Student: A lone tyrosine stands out in this mostly helical site, the only aromatic residue there. The target is a bacterial short chain dehydrogenase family protein, and the binder is a nanobody.

Target: MSKVILITGASSGMGLETAKLLAQEGHKVYAGARRIERMESLRSLGIIPVQMDVTNRENNQKIVDQIIADAGRIDVLINNAGFGLYGPVEDVPLDDAQYQFDVNLFGLAHLTQIVLPYMRQQKSGRIINTSSMGGKIYTPLGAWYHATKHALEGWSDCLRIETKPFNIQVVLVEPGGIKTEFGDVVGKQLQKYYDSSAYQKQMDPYLRMMADPKAMDNATEPIVLARVFVEAVNSKNPKRRYVKGSMAKPLMFIRKWLGDGTFEFIINRAFG

Starting nanobody: EVQLVESGGGLVQAGGSLRLSCVASGIDISDHILAWYRQPPGNERDWVATILLRLKAYADSVKGRFTVSRDNAKNTLYLQMNSLEPEDTATYYCWDQRHKIWGQGTLVTVSS

Backbone model:
Amino acid sequence: MSKVILITGASSGMGLETAKLLAQEGHKVYAGARRIERMESLRSLGIIPVQMDVTNRENNQKIVDQIIADAGRIDVLINNAGFGLYGPVEDVPLDDAQYQFDVNLFGLAHLTQIVLPYMRQQKSGRIINTSSMGGKIYTPLGAWYHATKHALEGWSDCLRIETKPFNIQVVLVEPGGIKTEFGDVVGKQLQKYYDSSAYQKQMDPYLRMMADPKAMDNATEPIVLARVFVEAVNSKNPKRRYVKGSMAKPLMFIRKWLGDGTFEFIINRAFG
Amino acid sequence: EVQLVESGGGLVQAGGSLRLSCVASGIDISDHILAWYRQPPGNERDWVATILLRLKAYADSVKGRFTVSRDNAKNTLYLQMNSLEPEDTATYYCWDQRHKIWGQGTLVTVSS
């Protein structure tokens, strides 16, 4: 059955692969990202690119208004836009930390606020939020990023209960280790603090890990996660959570059932 | 064609110094994660040093003795090795994370 779908963070990675797969199935896909030029070629696949910054409330409203004018409805919102901010808590400026929250939580919350009235009137809808195994576990230097993903978990759980009477489902996708440009991005972030930081020694294991040839062999390909998103869109009775990707299930199991002490022993060994 | 070519290896006495070079061709490495590894005779490759922009990290066994650097104009990665010890004897390889390629290696032999 064809659905009208808005997906954010669709210019690369699992968001891009998800948009492609959903369009192949005959869904009407609006693919949102900050820089539309990377997405213009997607028009040949029947995908409708939209220029979108989730932190811009006026822009969010305009895009939803456009979709409603074009298609009359929104059946699925995939909140996939996000990024990871790494650095010692002491060193990361609070303005940067605020921006991390603006993108990973408040931006998607605003977009969801705009979409929900339409879904309530339809008595039909689905919100799919990209979380992370980092919403259940933690690593050194990732405090702000993990904080946003932990917050998203609780926020989504509350929303799922609230929207159930309106036949609106809320689904979390919790990816594990997905590679690509992570090493370059984290390295550039850590560069800002390295020379003056009291935490240089904890940054060294990250740099070694980023240069580890074997790390690329174990990372999960974006298409694998895209198939999980497609399952979440198409399932009549979706799971509350979908966990997929390198190390996600083992690490989440260890923390949940074996406790923080055991989990931190493993983390300290991997990052020490 | 993308290639990394190491040079500068050789025989040196303990306490001596060598400078290894890794010249990249077919790519611009200025913002890549680059690493030096070494393979002692009969052993696995061990991490030596990593560079990304101005960030540098070293294995404990070489810290204070080895310095990694990059000359963007020459598209070349360097490893300055000082106070060499017999344990530093190995084939040294450079590695580019983005293209997942190794150089051919250059042998360093430190005699006592």
């Amino acid at each position: 059955m064809s659905k009208v779908i808005l997906i954010t963070g669709a210019s690369s990675g699992m968001g891009l692969e998800t948009a492609k797969l959903l369009a192949q199935e005959g869904h009407k896909v609006y693919a949102g990202a900050r820089r539309i030029e990377r997405m213009e070629s997607l028009r040949s696949l029947g995908i409708i690119p939209v220029q979108m910054d989730v932190t811009n409330r006026e822009n969010n409203q305009k895009i939803v208004d456009q979709i409603i004018a074009d298609a009359g409805r929104i059946d699925v919102l995939i909140n996939n836009a996000g990024f990871g901010l790494y650095g010692p808590v002491e060193d990361v400026p609070l303005d940067d930390a605020q921006y991390q929250f603006d993108v990973n939580l408040f931006g998607l919350a605003h977009l969801t606020q705009i979409v929900l009235p339409y879904m309530r009137q339809q008595k039909s809808g689905r919100i799919i939020n990209t979380s992370s195994m980092g919403g259940k576990i933690y690593t050194p230097l990732g405090a702000w990023y993990h904080a946003t993903k932990h917050a998203l978990e609780g926020w989504s759980d509350c929303l799922r209960i609230e929207t159930k009477p309106f036949n609106i489902q809320v689904v979390l996708v919790e990816p594990g280790g997905i590679k690509t440009e992570f090493g370059d991005v984290v390295g550039k972030q850590l560069q800002k603090y390295y020379d003056s930081s009291a935490y240089q020694k904890q940054m060294d294991p990250y740099l070694r890990m980023m240069a580890d040839p074997k790390a690329m062999d174990n990372a999960t390909e974006p298409i694998v996660l895209a198939r999980v998103f497609v399952e979440a869109v198409n399932s009549k009775n979706p799971k509350r959570r979908y966990v997929k990707g390198s190390m996600a299930k083992p690490l989440m199991f260890i923390r949940k059932w074996l406790g923080d002490g055991t989990f931190e022993f493993i983390i300290n060994r991997a990052f020490g | 064609e993308v290639q990394l070519v190491e040079s500068g290896g050789g025989l040196v006495q303990a306490g001596g110094s060598l400078r290894l070079s890794c010249v990249a061709s077919g790519i611009d490495i200025s913002d890549h994660i680059l690493a030096w590894y070494r393979q002692p005779p009969g052993n696995e490759r061990d991490w030596v040093a990593t560079i990304l922009l101005r960030l540098k990290a070293y294995a404990d066994s070489v810290k204070g003795r080895f310095t990694v650097s990059r000359d963007n104009a020459k598209n070349t990665l360097y490893l300055q090795m000082n106070s060499l010890e017999p344990e530093d004897t190995a084939t040294y390889y450079c590695w580019d994370q983005r293209h997942k390629i190794w150089g051919q290696g250059t042998l360093v032999t430190v005699s006592s």

Tutor: That is the target's Tyr194, numbering each chain sequentially, with no antibody scheme. The nanobody's CDR2 lies against it and nearby Gln191 and Leu207, while CDR1, CDR3 and framework residues cover the stretch from Met210 to Met216. Every structure and binding change here is computed, and none is confirmed by measurement. Each step makes swaps in the incumbent, the best binder so far.

Student: True or false: the R98Q variant and the starting design bind about equally.

Tutor: False; it is predicted to bind worse. Arg98 in CDR3 forms a salt bridge with the target's Asp184, and with glutamine no reliable pose emerges. The missing charge is a likely cause.

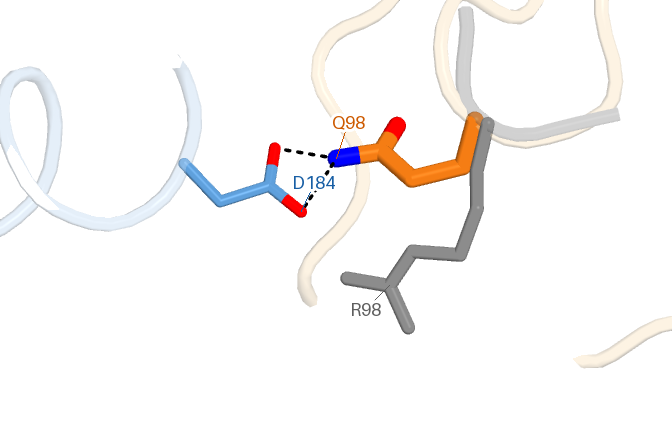
R98Q near Asp184, with the old side chain gray, the new one orange and target residues blue. These views use one predicted model apiece and draw its polar contacts as dashes; some don't hold up in repeat predictions, and the text doesn't count them.

Student: Is the L52F version a better binder than the incumbent?

Tutor: Yes, it is predicted to be better, and it becomes the incumbent. Leu52 in CDR2 touches the target's Gly187 and Leu207; phenylalanine lies against Asp184, Gly187 and Lys188. Glycine leaves an open patch on a helix, which a flat ring probably covers well.

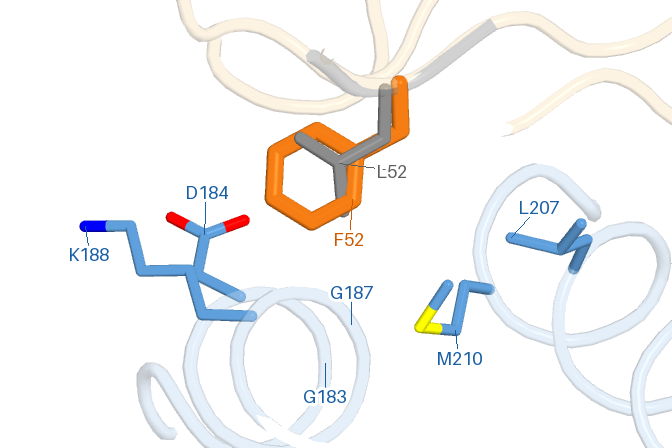
L52F with the target's Asp184, Gly187, Lys188 and Leu207.

Student: Does R54F leave the target bound more firmly?

Tutor: No, far less firmly, by prediction. Arg54 in CDR2 rests against the target's Gln191, hydrogen-bonds to its backbone and pairs with Asp195. Phenylalanine can supply neither polar interaction, which may be why the variant has no credible placement.

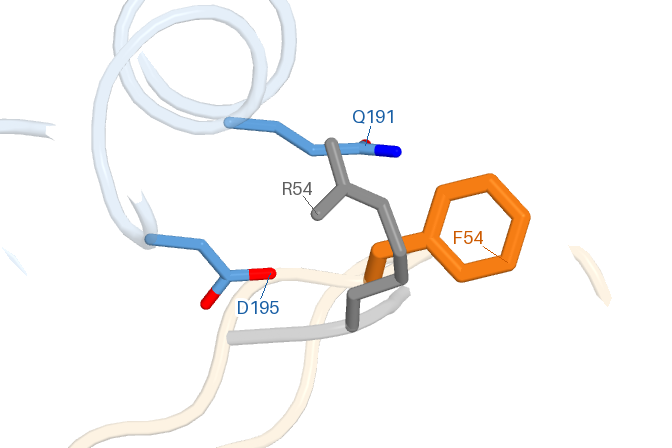
R54F with the target's Gln191 and Asp195.

Student: Suppose I claim that F52Y, R54S and K100I together match the incumbent.

Tutor: False; the expected binding is weaker. Tyr52 gains a hydrogen bond to the backbone of the target's Asp184, but Ser54, though bonded to Gln191, loses the Asp195 salt bridge. In CDR3, Ile100 escapes Lys100's like-charge neighbour, the target's Lys179, yet only grazes Met216, which the lysine lay against. The binder's Trp95 also trades its hydrogen bond to Ala211 for simple contact. No single swap can be blamed.

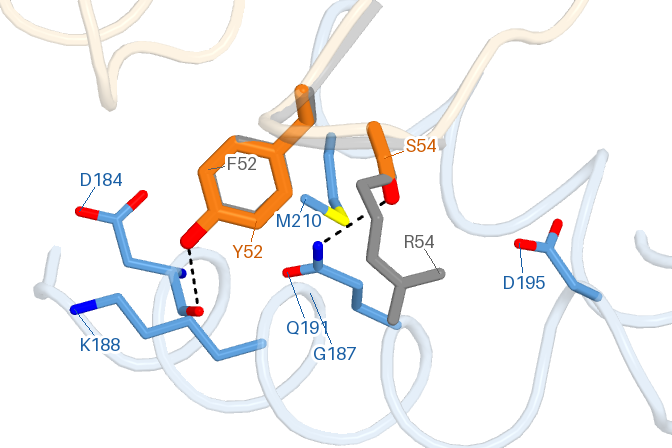
F52Y and R54S with the target's Asp184, Gly187, Lys188, Gln191 and Asp195.

Student: Would F52D make a better binder?

Tutor: No, a far poorer one in the prediction, with no dependable pose. Aspartate removes the ring covering the target's Gly187 and brings negative charge near Asp184. Both probably hurt, despite Lys188 nearby.

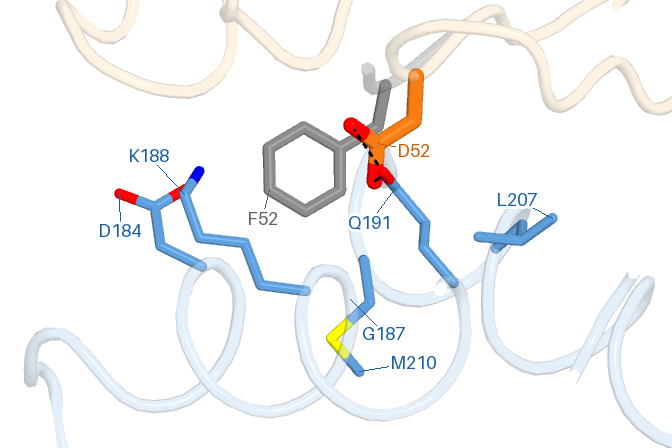
F52D with the target's Asp184, Gly187 and Lys188.

Student: I'm curious whether T50I, W95F and R98Y together give a firmer hold.

Tutor: No, the computed hold is far weaker, and the binding mode is unresolved. In the incumbent, Thr50 of CDR2 meets the target's Leu207 and Ala211, while Trp95 of CDR3 touches Pro213 and hydrogen-bonds to Ala211's backbone. Phenylalanine lacks that donor, and tyrosine lacks Arg98's charge for Asp184, but the effects cannot be separated.

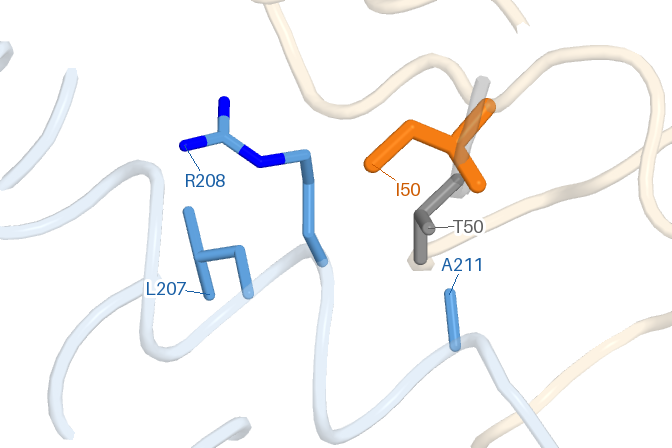
T50I with the target's Leu207, Arg208 and Ala211.

Student: True or false: L55M binds about as well as the incumbent.

Tutor: False; it is predicted to bind better and is carried forward. Leu55 in CDR2 contacts the target's Gln191, Tyr194 and Leu207. Methionine keeps these and also reaches Gly187 and Leu190, so its longer, flexible chain seems to fill this largely nonpolar hollow more fully.

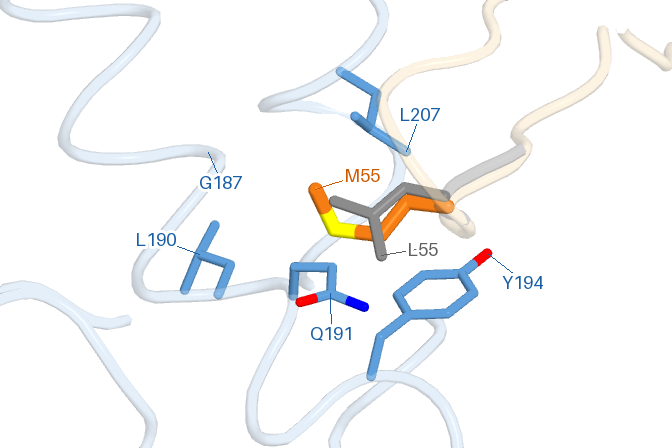
L55M with the target's Gly187, Leu190, Gln191, Tyr194 and Leu207.

Student: Is M55N an improvement on that?

Tutor: No, it is expected to be far poorer and yields no trustworthy pose. A short, polar asparagine would presumably underfill the space among the target's Leu190, Tyr194 and Leu207, and bury an amide with few partners.

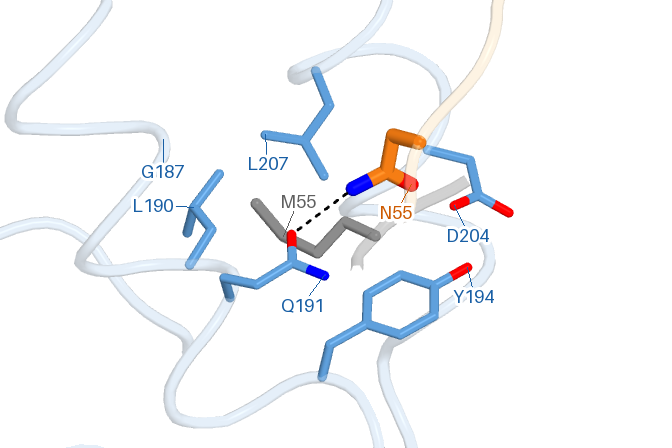
M55N with the target's Leu190, Gln191, Tyr194 and Leu207.

Student: Do I33F, T50W and F52S together grip more firmly?

Tutor: No, far less firmly in the prediction, which settles on no clear arrangement. Ile33 in CDR1 meets the target's Met210 and Ala211, and Thr50 also meets Ala211. Large rings could crowd that spot, while serine gives up the cover over Gly187. Any of these could be responsible.

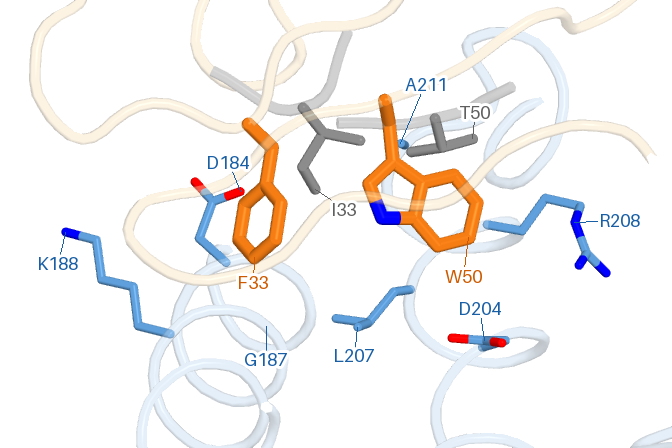
I33F and T50W with the target's Leu207, Arg208 and Ala211.

Student: My claim is that T50S alone changes nothing.

Tutor: False; modelled binding is worse. Serine still touches the target's Leu207 but loses Ala211, suggesting that threonine's methyl fills a small gap. The binder's Met55 shifts from Gly187 to Met203, and Arg54 gains a backbone hydrogen bond with Gln191, apparently without making up the loss.

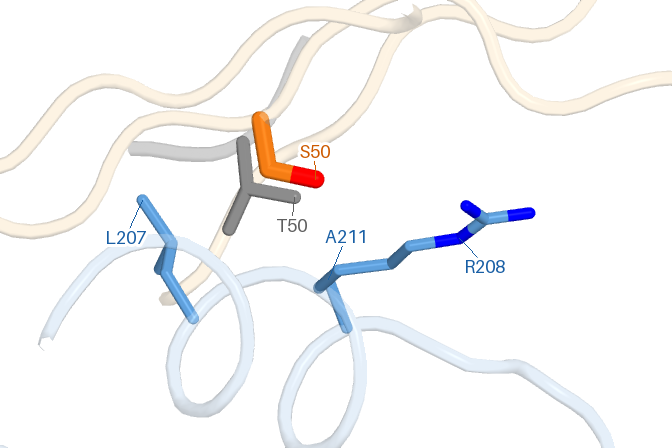
T50S with the target's Leu207, Arg208 and Ala211.

Student: Is the I33V version the better binder?

Tutor: No, they are predicted to be on par, so the incumbent stays. Valine keeps isoleucine's contacts with the target's Met210 and Ala211, and the binder's Phe52 now touches Met210 too. The extra carbon seems dispensable.

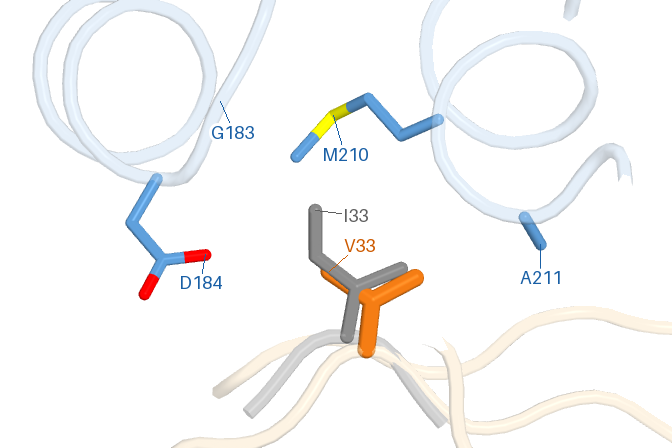
I33V with the target's Met210 and Ala211.

Student: Does R54K tighten the hold?

Tutor: No, the expected hold is just as firm, and the swap is not kept. Lysine preserves the salt bridge to the target's Asp195 and adds contact with that residue and Gln191. Positive charge on a long chain appears to be what counts.

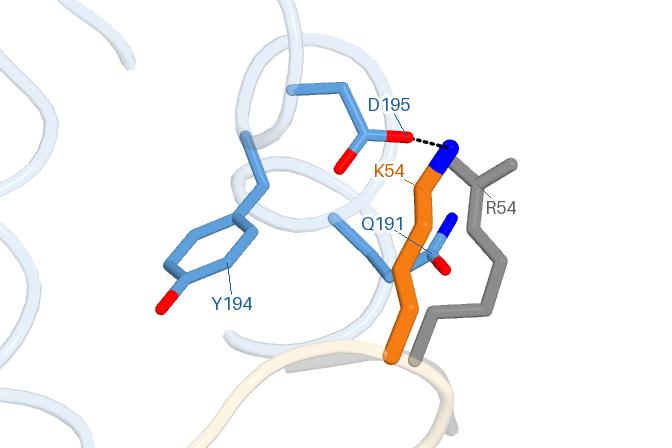
R54K with the target's Gln191, Tyr194 and Asp195.

Student: True or false: A57H and the incumbent bind about equally.

Tutor: False; the variant is computed to bind far worse, without a convincing pose. Ala57 in CDR2 sits against the target's Asp204 and Leu207, where there is probably no room for a ring.

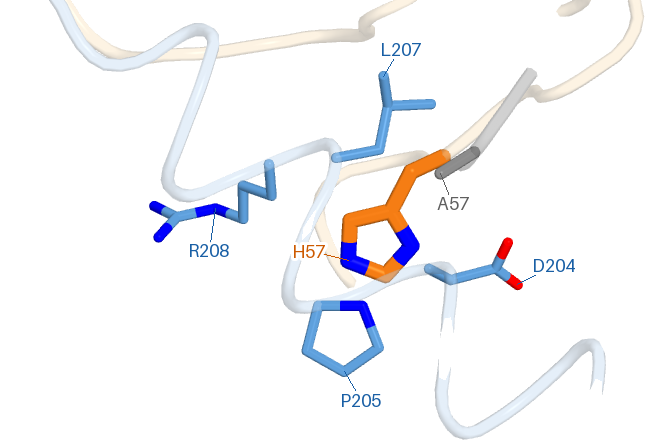
A57H with the target's Asp204, Leu207 and Arg208.

Student: Does Q97Y give a better binder?

Tutor: No, a poorer one by prediction. Gln97 in CDR3 only brushes the target's Asp184, Met210 and Met216, whereas tyrosine presses against Met210, Ala211 and Met216. That added contact does not explain the result.

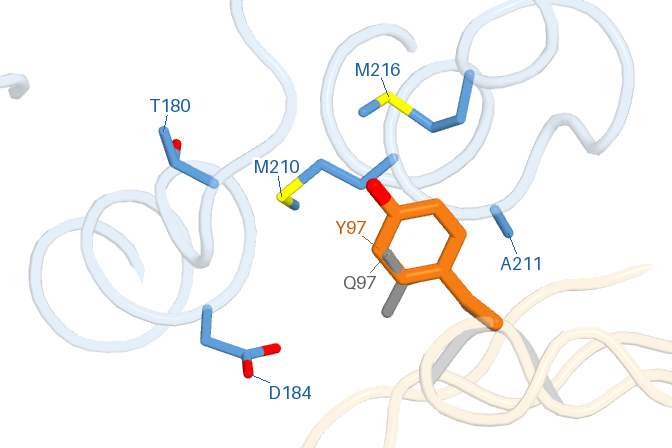
Q97Y with the target's Asp184, Met210, Ala211 and Met216.

Student: Do I33V, R54K and K56T together hold the target more firmly?

Tutor: Yes, more firmly in the prediction, and this is the new incumbent. Val33 and Lys54 make the contacts they made singly, and Thr56 in CDR2 keeps Lys56's backbone hydrogen bond to the target's Tyr194. The binder's Phe52 gains Met210, and framework Lys63 pairs with Asp204. Since I33V and R54K are each neutral alone, K56T may matter, but so may the combination.

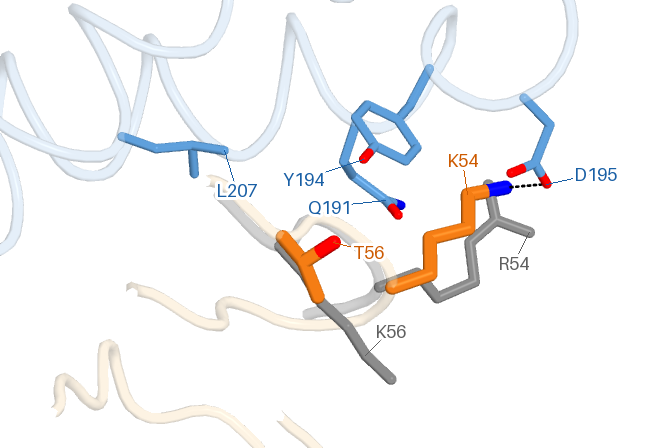
R54K and K56T with the target's Gln191, Tyr194, Asp195 and Leu207.

Student: Suppose I say that L53Y, K54R and W95F together make no difference.

Tutor: False; predicted binding is far worse. Tyr53 in CDR2 touches the target's Gln191 as leucine does. Arg54 keeps the Asp195 salt bridge but loses lysine's close packing there and against Gln191. Phe95 retains Pro213 but loses the hydrogen bond to Ala211's backbone. That bond is a suspect, though W95F is not isolated.

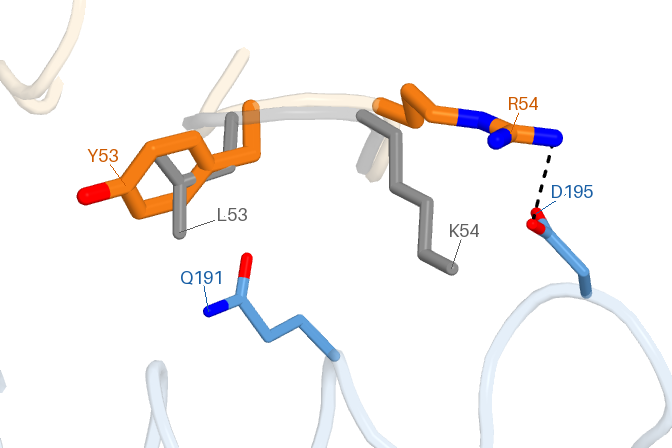
K54R and L53Y with the target's Gln191 and Asp195.

Student: Is L53F a better binder than the incumbent?

Tutor: No, they are modelled as on par, so leucine stays. Either side chain touches the target's Gln191. The binder's Lys54 loses its packing against Gln191 and Asp195, and Lys63 its salt bridge to Asp204, suggesting that those contacts are not decisive.

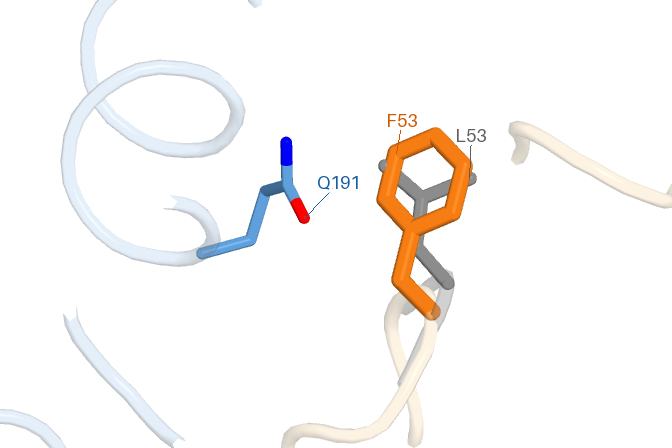
L53F with the target's Gln191.

Student: Which design comes out best overall?

Tutor: The one carrying I33V, L52F, R54K, L55M and K56T. It is predicted to bind far better than the start, with moderate confidence in the interface.

Final nanobody: EVQLVESGGGLVQAGGSLRLSCVASGIDISDHVLAWYRQPPGNERDWVATIFLKMTAYADSVKGRFTVSRDNAKNTLYLQMNSLEPEDTATYYCWDQRHKIWGQGTLVTVSS

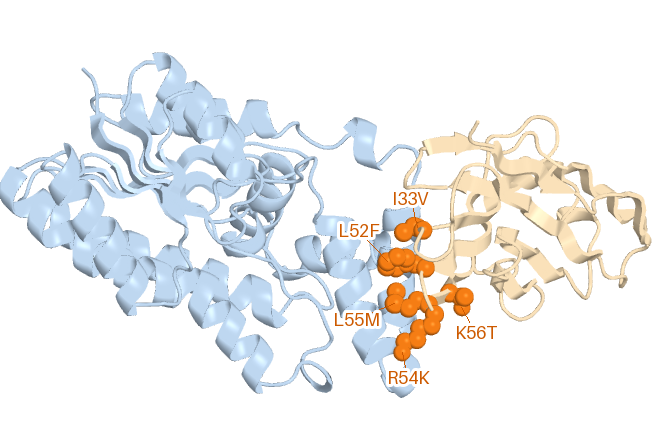
The final complex, with the target pale blue, the binder pale orange and side chains that differ from the start as orange spheres.

Student: So what does this target want from a binder?

Tutor: The predictions favor a CDR2 fitted closely to the helices: phenylalanine at 52 over the target's Gly187, methionine at 55 among Leu190, Tyr194 and Leu207, and lysine or arginine at 54 for Asp195. They favor compact residues nearby, with threonine at 50, alanine at 57 and valine or isoleucine at 33. Position 53 accepts leucine or phenylalanine, and threonine at 56 has support only in combination.

In CDR3, they favor keeping Arg98, although its salt bridge is absent from the final model, and more tentatively Trp95, for the backbone of the target's Ala211. Framework Tyr37, Trp47 and Trp102 also line the interface but are untested. The swaps to avoid, by these predictions, are those that put an acid at 52, a short polar residue at 55, serine at 50, or a ring at 54, 57 or 97.